Scientist: The target is a MarR family transcriptional regulator from Pseudomonadota.

Target sequence: MGASPAQNEDNEQDLRLLDEQLCFSLYTATHRIIRAYRPLLEPLGLTYVQYLVMLVLWEKAPRSVGELGSELHLDSGTLTPLLKRMEQAGLVVRERDSEDERRVLISVTDEGLDLQHKSSEIHEAMLCQVELTRPEALALRERIMALADTLRQA

Starting minibinder: SEAMAIVRNIYRDLKRFGNFAAAKRQLSLAIDMFGFSEEEKEEVLRFFREHASDLSEEQIRELEELLRRN

Modelled complex:
């Protein structure tokens, strides 16, 4: 199905507008989701990113700062002060790796582990707020991650 | 601080791509994600006043309002 030159120009403008709408829609959804987490996380003393760090460590610890950065897409310059703050709050322990003194290993304290039982409640509360079943949330997640992976190219 | 690490990354992207509206959105998101303390907000404002020579005075005021509001 061919298009005239005028339709071609209109289609190109529509694609630029669509790209802006897609980016803005993802930003808006992300921002509102993070804000919805706030009343759930404040009683635990966690910011959103600190909660993400705990999720990774609850799944498997210890982890190096580099491993956490890879999982969370954060560089070490951002992670190091965040982890120091979490250590000061008593949630994690930072130890130099005895096998590679250039690496810092992060593990969870007993206090940090005590918070784990609340993570499933937080997850379910968020699914309820966004009105998604678990399969719908997983499908949406997969679609969004596919977009992100397509855009990763060097 | 973690706030400053994030802000330096946002500023680097702003210089590379020139999109101030996107930089504002990234900063707003970061404030909500990481929870900037009042001390961190002041540090961030100092950074923009000292290092953001390619921003207009109106753009600086918008960043100040964003940090003050959040």
């Amino acid at each position: 199905m061919g298009a005239s030159p005028a339709q071609n120009e209109d289609n190109e403008q529509d694609l630029r507008l669509l790209d802006e709408q897609l980016c803005f829609s993802l930003y808006t959804a992300t921002h509102r989701i993070i804000r919805a987490y706030r009343p759930l996380l404040e009683p635990l003393g966690l910011t959103y990113v600190q909660y993400l760090v705990m999720l990774v460590l609850w799944e498997k610890a210890p982890r190096s700062v580099g491993e956490l950065g890879s999982e969370l897409h954060l560089d070490s310059g951002t992670l190091t002060p965040l982890l120091k703050r979490m250590e000061q709050a008593g949630l994690v322990v930072r130890e130099r790796d005895s096998e590679d003194e250039r690496r810092v290993l992060i593990s969870v304290t007993d206090e940090g582990l005590d918070l784990q039982h609340k993570s499933s409640e937080i997850h379910e509360a968020m699914l309820c707020q966004v009105e998604l079943t678990r399969p719908e949330a997983l499908a949406l997640r997969e679609r969004i991650m596919a977009l992100a992976d397509t855009l990763r190219q060097a | 601080s973690e706030a400053m690490a994030i802000v330096r990354n946002i500023y680097r992207d702003l210089k590379r791509f020139g999109n101030f509206a996107a930089a504002k959105r990234q900063l707003s998101l970061a404030i909500d994600m990481f929870g900037f303390s009042e001390e961190e907000k002041e540090e961030v404002l100092r950074f923009f006043r000292e290092h953001a020579s390619d921003l207009s005075e109106e753009q600086i005021r918008e960043l100040e309002e964003l940090l003050r509001r959040n």

Colleague: Every structure and binding outcome here is computed rather than measured.

Scientist: Is the R25H+E40R mutant worse at binding than the starting design?

Colleague: No, it is predicted to be about equivalent, so the start remains the parent sequence. Binder H25 lies against target F24 and Y27, as the arginine does. Position 40 loses its salt bridge to target R85, and binder M33 loses a backbone hydrogen bond to target Y48. That salt bridge may be dispensable, unless the histidine compensates.

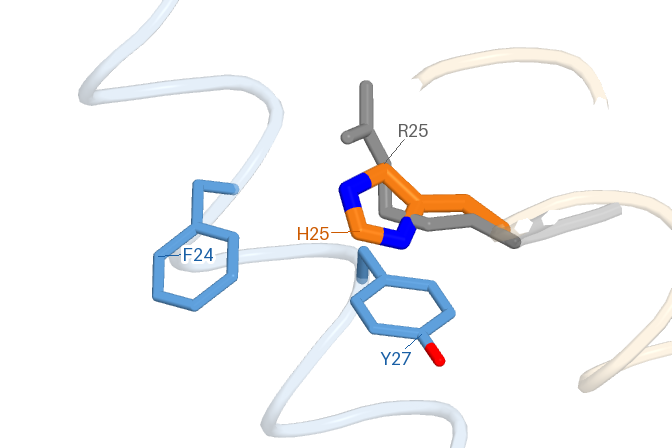
R25H beside target F24 and Y27, with the old side chain gray, the new one orange and target residues blue. These views use one predicted model apiece and draw its polar contacts as dashes; a bond that most other predictions lack is treated as absent in the text.

Scientist: How does I31V+D32L stack up against the parent sequence?

Colleague: Ahead in predicted binding, and both edits carry forward. In the binder's second helix, D32 hydrogen-bonds to target H31 and forms salt bridges with target R35 and R38. Leucine trades those for packing against H31, I34 and R35. Covering that patch may be worth more than exposed charge pairs, which compete with water. Binder position 31 has no lasting contact either way, though its edit could contribute.

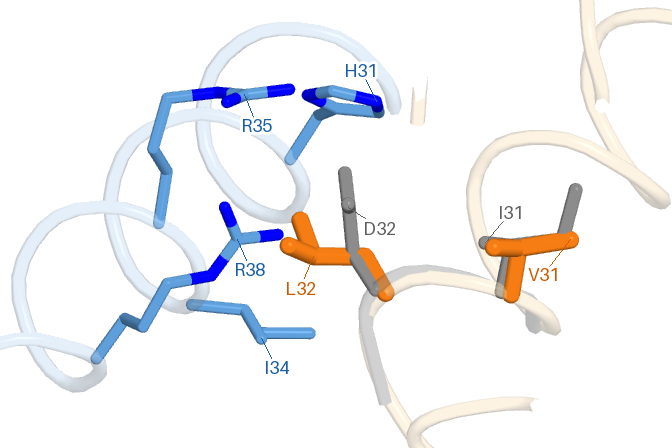
D32L and I31V, shown with target H31, I34, R35 and R38.

Scientist: Does I6V+S53P improve affinity for the target?

Colleague: Yes, predicted affinity improves, and this becomes the parent sequence. In the first helix, the smaller V6 keeps isoleucine's contact with target T78, and binder A5 now rests on T78 too. Binder position 53 sits in a loop without steady target contact, where proline might stiffen the backbone. Either edit could be responsible.

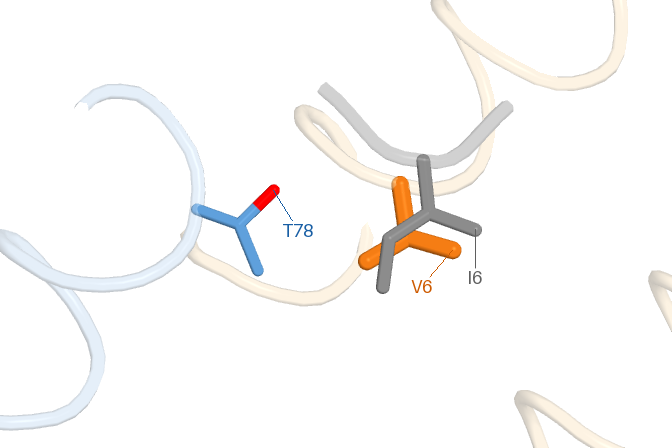
I6V next to target T78.

Scientist: Is E2R+G35N a weaker binder than the parent sequence?

Colleague: Yes, far weaker in the prediction, with no reliable bound arrangement. The parent's E2 lies against target T78, P81 and L82 and pairs with R85, so arginine could bring repulsion. Binder G35 only grazes target T47, but its loop may need glycine's flexibility. We keep neither edit.

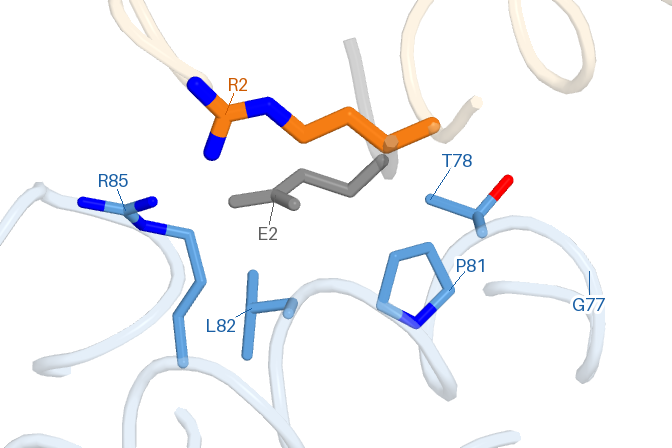
E2R with target G77, T78, P81, L82 and R85.

Scientist: Where does S1W+R25W stand against the parent sequence?

Colleague: Far behind in modelled binding. Binder S1 brushes target P81 and R85, while W1 finds no stable contact. W25 spreads across target C23, F24 and Y27, but binder E2 loses target L82 and binder A5 loses target T78. The added bulk may unseat the first helix, despite the broader contact at 25.

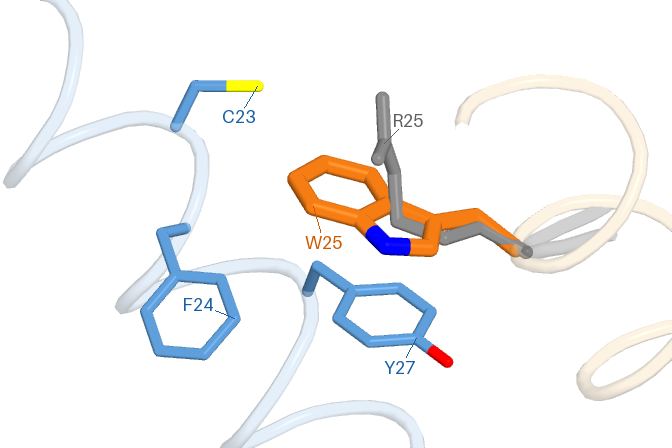
R25W beside target C23, F24 and Y27.

Scientist: Can you tell me whether S28A+L66V raises affinity?

Colleague: Yes, predicted affinity rises, and the parent sequence takes both edits. Binder S28 hydrogen-bonds to target H31, whereas alanine only skims target Y27 and H31. Binder N70 now hydrogen-bonds to H31 instead, and binder R69 gains a backbone hydrogen bond with target R35. Position 66, in the fourth helix, has no steady target contact before or after. Together the smaller side chains may let the binder's tail settle against the target.

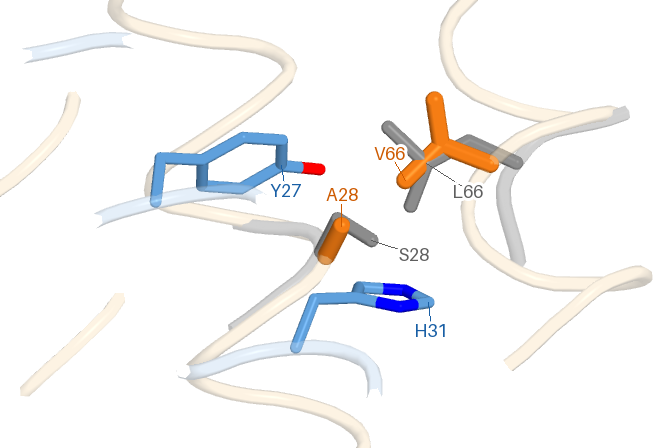
S28A and L66V, shown with target Y27 and H31.

Scientist: Does L29D+M33R bind worse than the parent sequence?

Colleague: Yes, it is predicted to be much worse. Binder L29 lies across target Y27, T30 and H31, and aspartate retains only Y27. R33 preserves methionine's packing against target I34 and Y48 and its backbone hydrogen bonds with Y48 and V49. The tail's newly gained hydrogen bonds disappear. Putting charges on this largely nonpolar surface probably costs too much in shed water, though neither edit is tested alone.

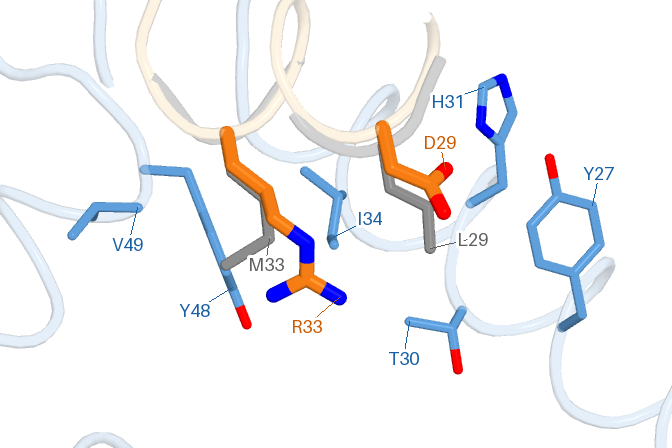
M33R and L29D with target Y27, T30, H31, I34, Y48 and V49.

Scientist: How does A28E+N70K compare?

Colleague: Its computed binding falls far behind the parent sequence. Binder E28 gains a hydrogen bond to target Y27. But the terminal N70 hydrogen-bonds to target H31 and R35 and has a backbone bond with R38, whereas lysine hardly reaches those arginines. Backbone bonds from binder M33 to target Y48 and binder R69 to target R35 also go. Lysine may be repelled here, and glutamate may crowd position 28.

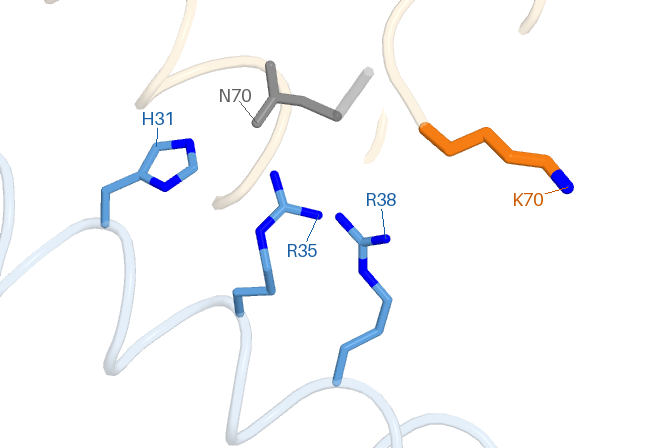
N70K near target H31, R35 and R38.

Scientist: Is affinity any better with E2D+E40D?

Colleague: No, predicted affinity drops. Both edits keep the negative charge but shorten the side chain. Binder D2 still pairs with target R85 but loses target T78, and D40, in the third helix, loses its salt bridge to R85. Since the earlier E40R mutant loses that bridge and stays level, I suspect position 2 matters more.

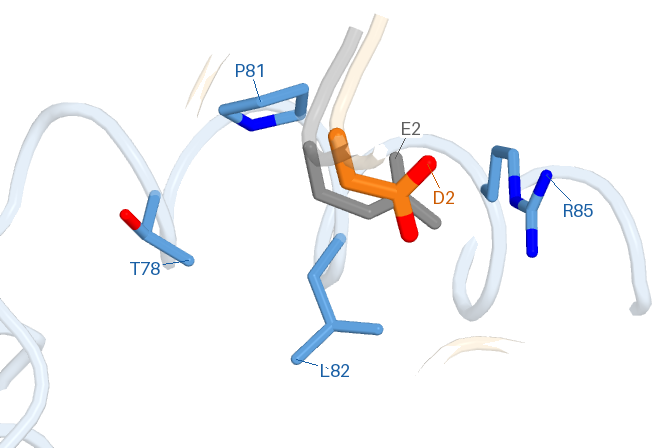
E2D with target T78, P81, L82 and R85.

Scientist: Is A5R+R25M worse than the parent sequence?

Colleague: Yes, the prediction is worse. Binder R5 keeps alanine's contact with target T78, reaches G77 and forms a salt bridge with D75, but binder N9 loses its hydrogen bond to D75. M25 holds target Y27 and lets go of F24. The new salt bridge may simply displace an existing interaction, and small packing gains elsewhere don't rescue the mutant.

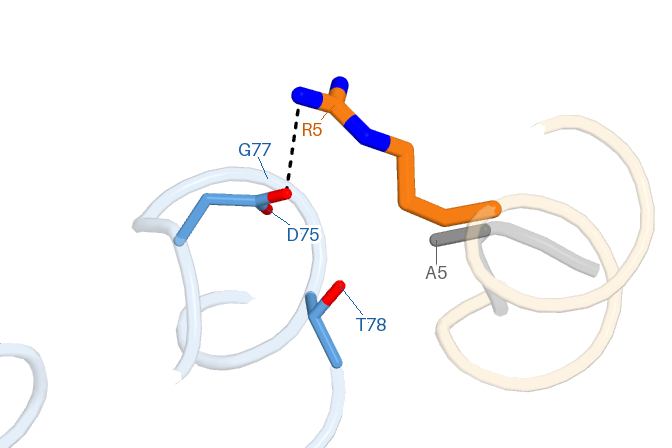
A5R beside target D75, G77 and T78.

Scientist: How does L29E+F34V measure up?

Colleague: Far behind in predicted binding, with no dependable placement on the target. In the parent sequence, L29 covers target Y27, T30 and H31, and F34 sits against target V49 and T78. Glutamate again brings charge to position 29, and valine lacks the ring's reach, so both plausibly weaken the nonpolar center of the interface.

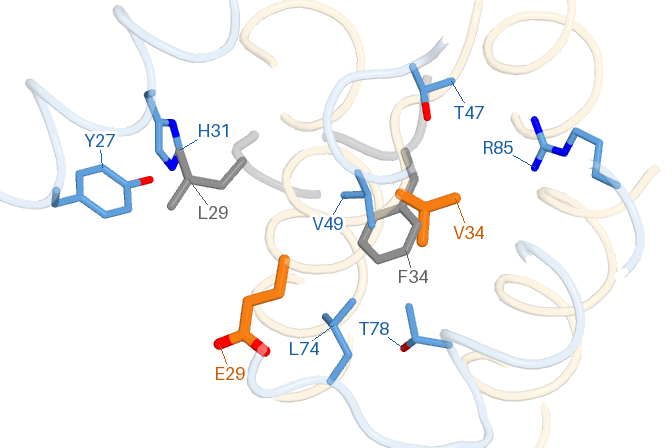
F34V and L29E with target Y27, H31, T47, V49, L74, T78 and R85.

Scientist: Does E2D+A5L strengthen binding?

Colleague: No, predicted affinity drops sharply. Binder D2 keeps the salt bridge to target R85 but loses T78 and L82. L5 gives up alanine's contact with target T78 and merely brushes G77. Binder N9 also loses target D75, and binder M33 shifts its packing from target Y48 to V49. The first helix seems to sit less well, though the blame can't be divided.

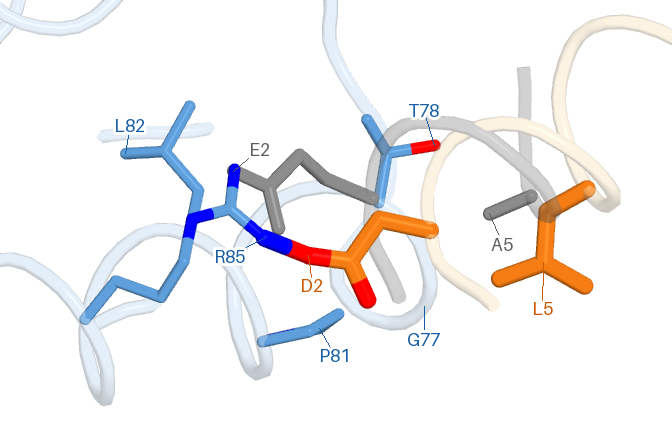
E2D and A5L with target G77, T78, P81, L82 and R85.

Scientist: Is A5T+R69W a poorer binder than the parent sequence?

Colleague: Yes, it is expected to be poorer. Binder T5 keeps target T78 and adds packing and a hydrogen bond to the backbone of G77. W69 retains arginine's backbone hydrogen bond with target R35. The contacts don't explain the decline, although threonine generally suits a helix less well than alanine.

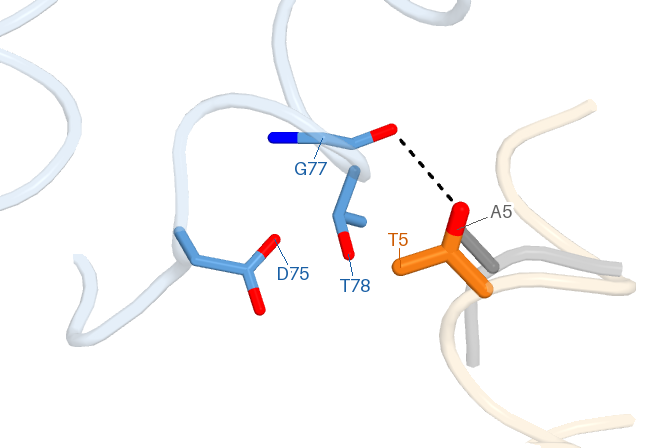
A5T near target D75, G77 and T78.

Scientist: Where does R25F+L32S land?

Colleague: Behind the parent sequence in modelled binding. Binder F25 contacts target F24 and Y27, just as arginine does. S32 exchanges leucine's packing against target H31 and R35 for a hydrogen bond to H31, and binder R69 loses its backbone bond with R35. That fits a preference for nonpolar coverage at 32, without clearing F25.

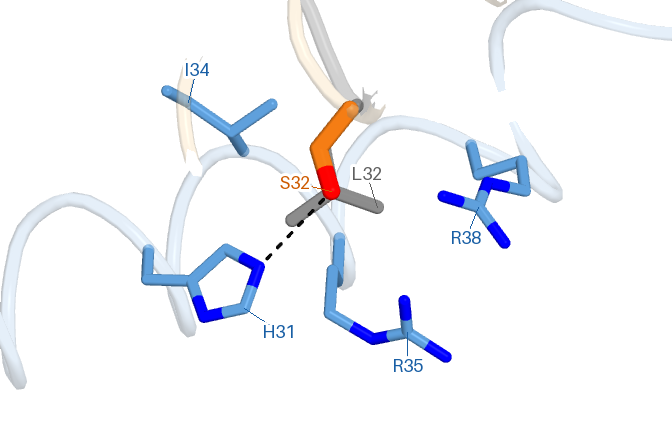
L32S with target H31, I34, R35 and R38.

Scientist: Would V6L+L32F improve affinity?

Colleague: No, predicted affinity falls steeply, and no convincing complex emerges. The parent's V6 sits against target T78, and its L32 against target H31 and R35. Both replacements are nonpolar but larger, so size or shape could be the trouble at either site.

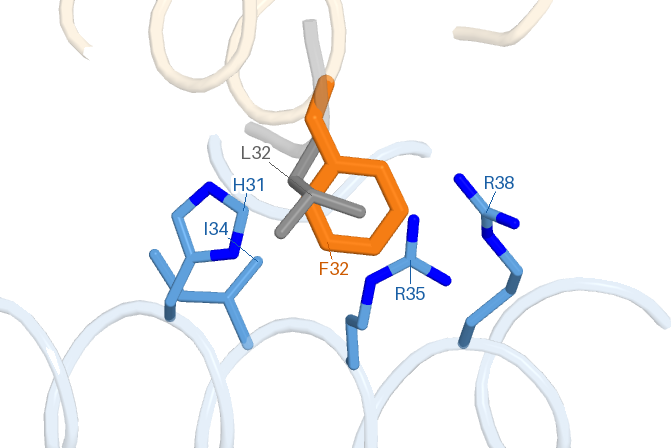
L32F with target H31, I34, R35 and R38.

Scientist: Is A28S+L32D worse at binding than the parent sequence?

Colleague: Yes, far worse in the prediction, with no trustworthy binding position. It restores the starting residues where the parent's A28 skims target Y27 and H31 and its L32 covers H31 and R35. That supports keeping alanine and leucine as a pair. The contacts don't explain why the loss is so severe, given that the starting design docks with serine and aspartate there.

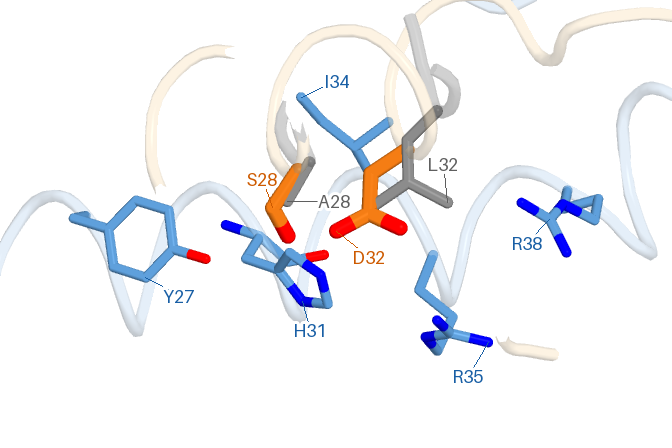
L32D and A28S, laid onto the parent's pose, with target Y27, H31, I34, R35 and R38.

Scientist: Which design comes out best overall?

Colleague: The one carrying I6V+S28A+I31V+D32L+S53P+L66V. Its predicted binding is far better than the start's, and its modelled interface is confident.

Final sequence: SEAMAVVRNIYRDLKRFGNFAAAKRQLALAVLMFGFSEEEKEEVLRFFREHAPDLSEEQIRELEEVLRRN

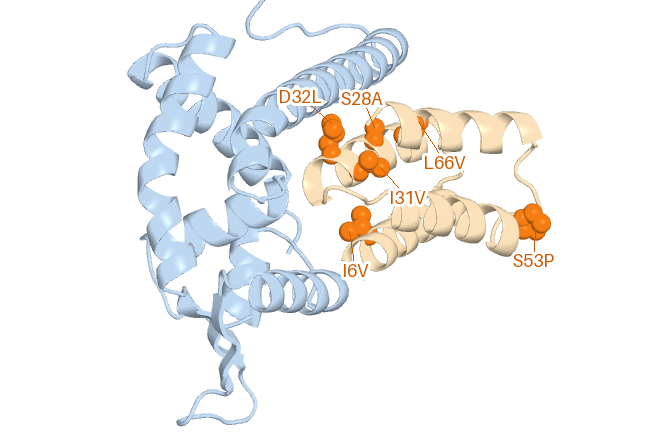
The whole final complex, with the target pale blue, the binder pale orange and side chains that differ from the start as orange spheres.

Scientist: So what does this target want from a binder?

Colleague: The predictions favor a nonpolar face on the binder's second helix: L29 on target Y27, T30 and H31, L32 on H31 and R35, M33 on I34 and Y48, and F34 on V49 and T78. M33 also makes backbone hydrogen bonds with target Y48 and V49. Alongside, they favor a small alanine at binder position 28 and arginine, or perhaps histidine, at 25 against target F24 and Y27.

On the first helix, they favor compact A5 and V6 against target T78, with glutamate at 2 reaching target R85 and N9 bonding to target D75. At the binder's tail, a neutral, polar N70 suits target H31, R35 and R38. Binder E40's salt bridge looks less important.

Because the edits come in pairs, each preference is an inference. Still, the predictions argue against charges in the nonpolar center, positive residues at binder positions 2 and 70, shrinking F34, and enlarging positions 5, 6 or 32. An added hydrogen bond or salt bridge is no assurance of better predicted binding when existing contacts give way.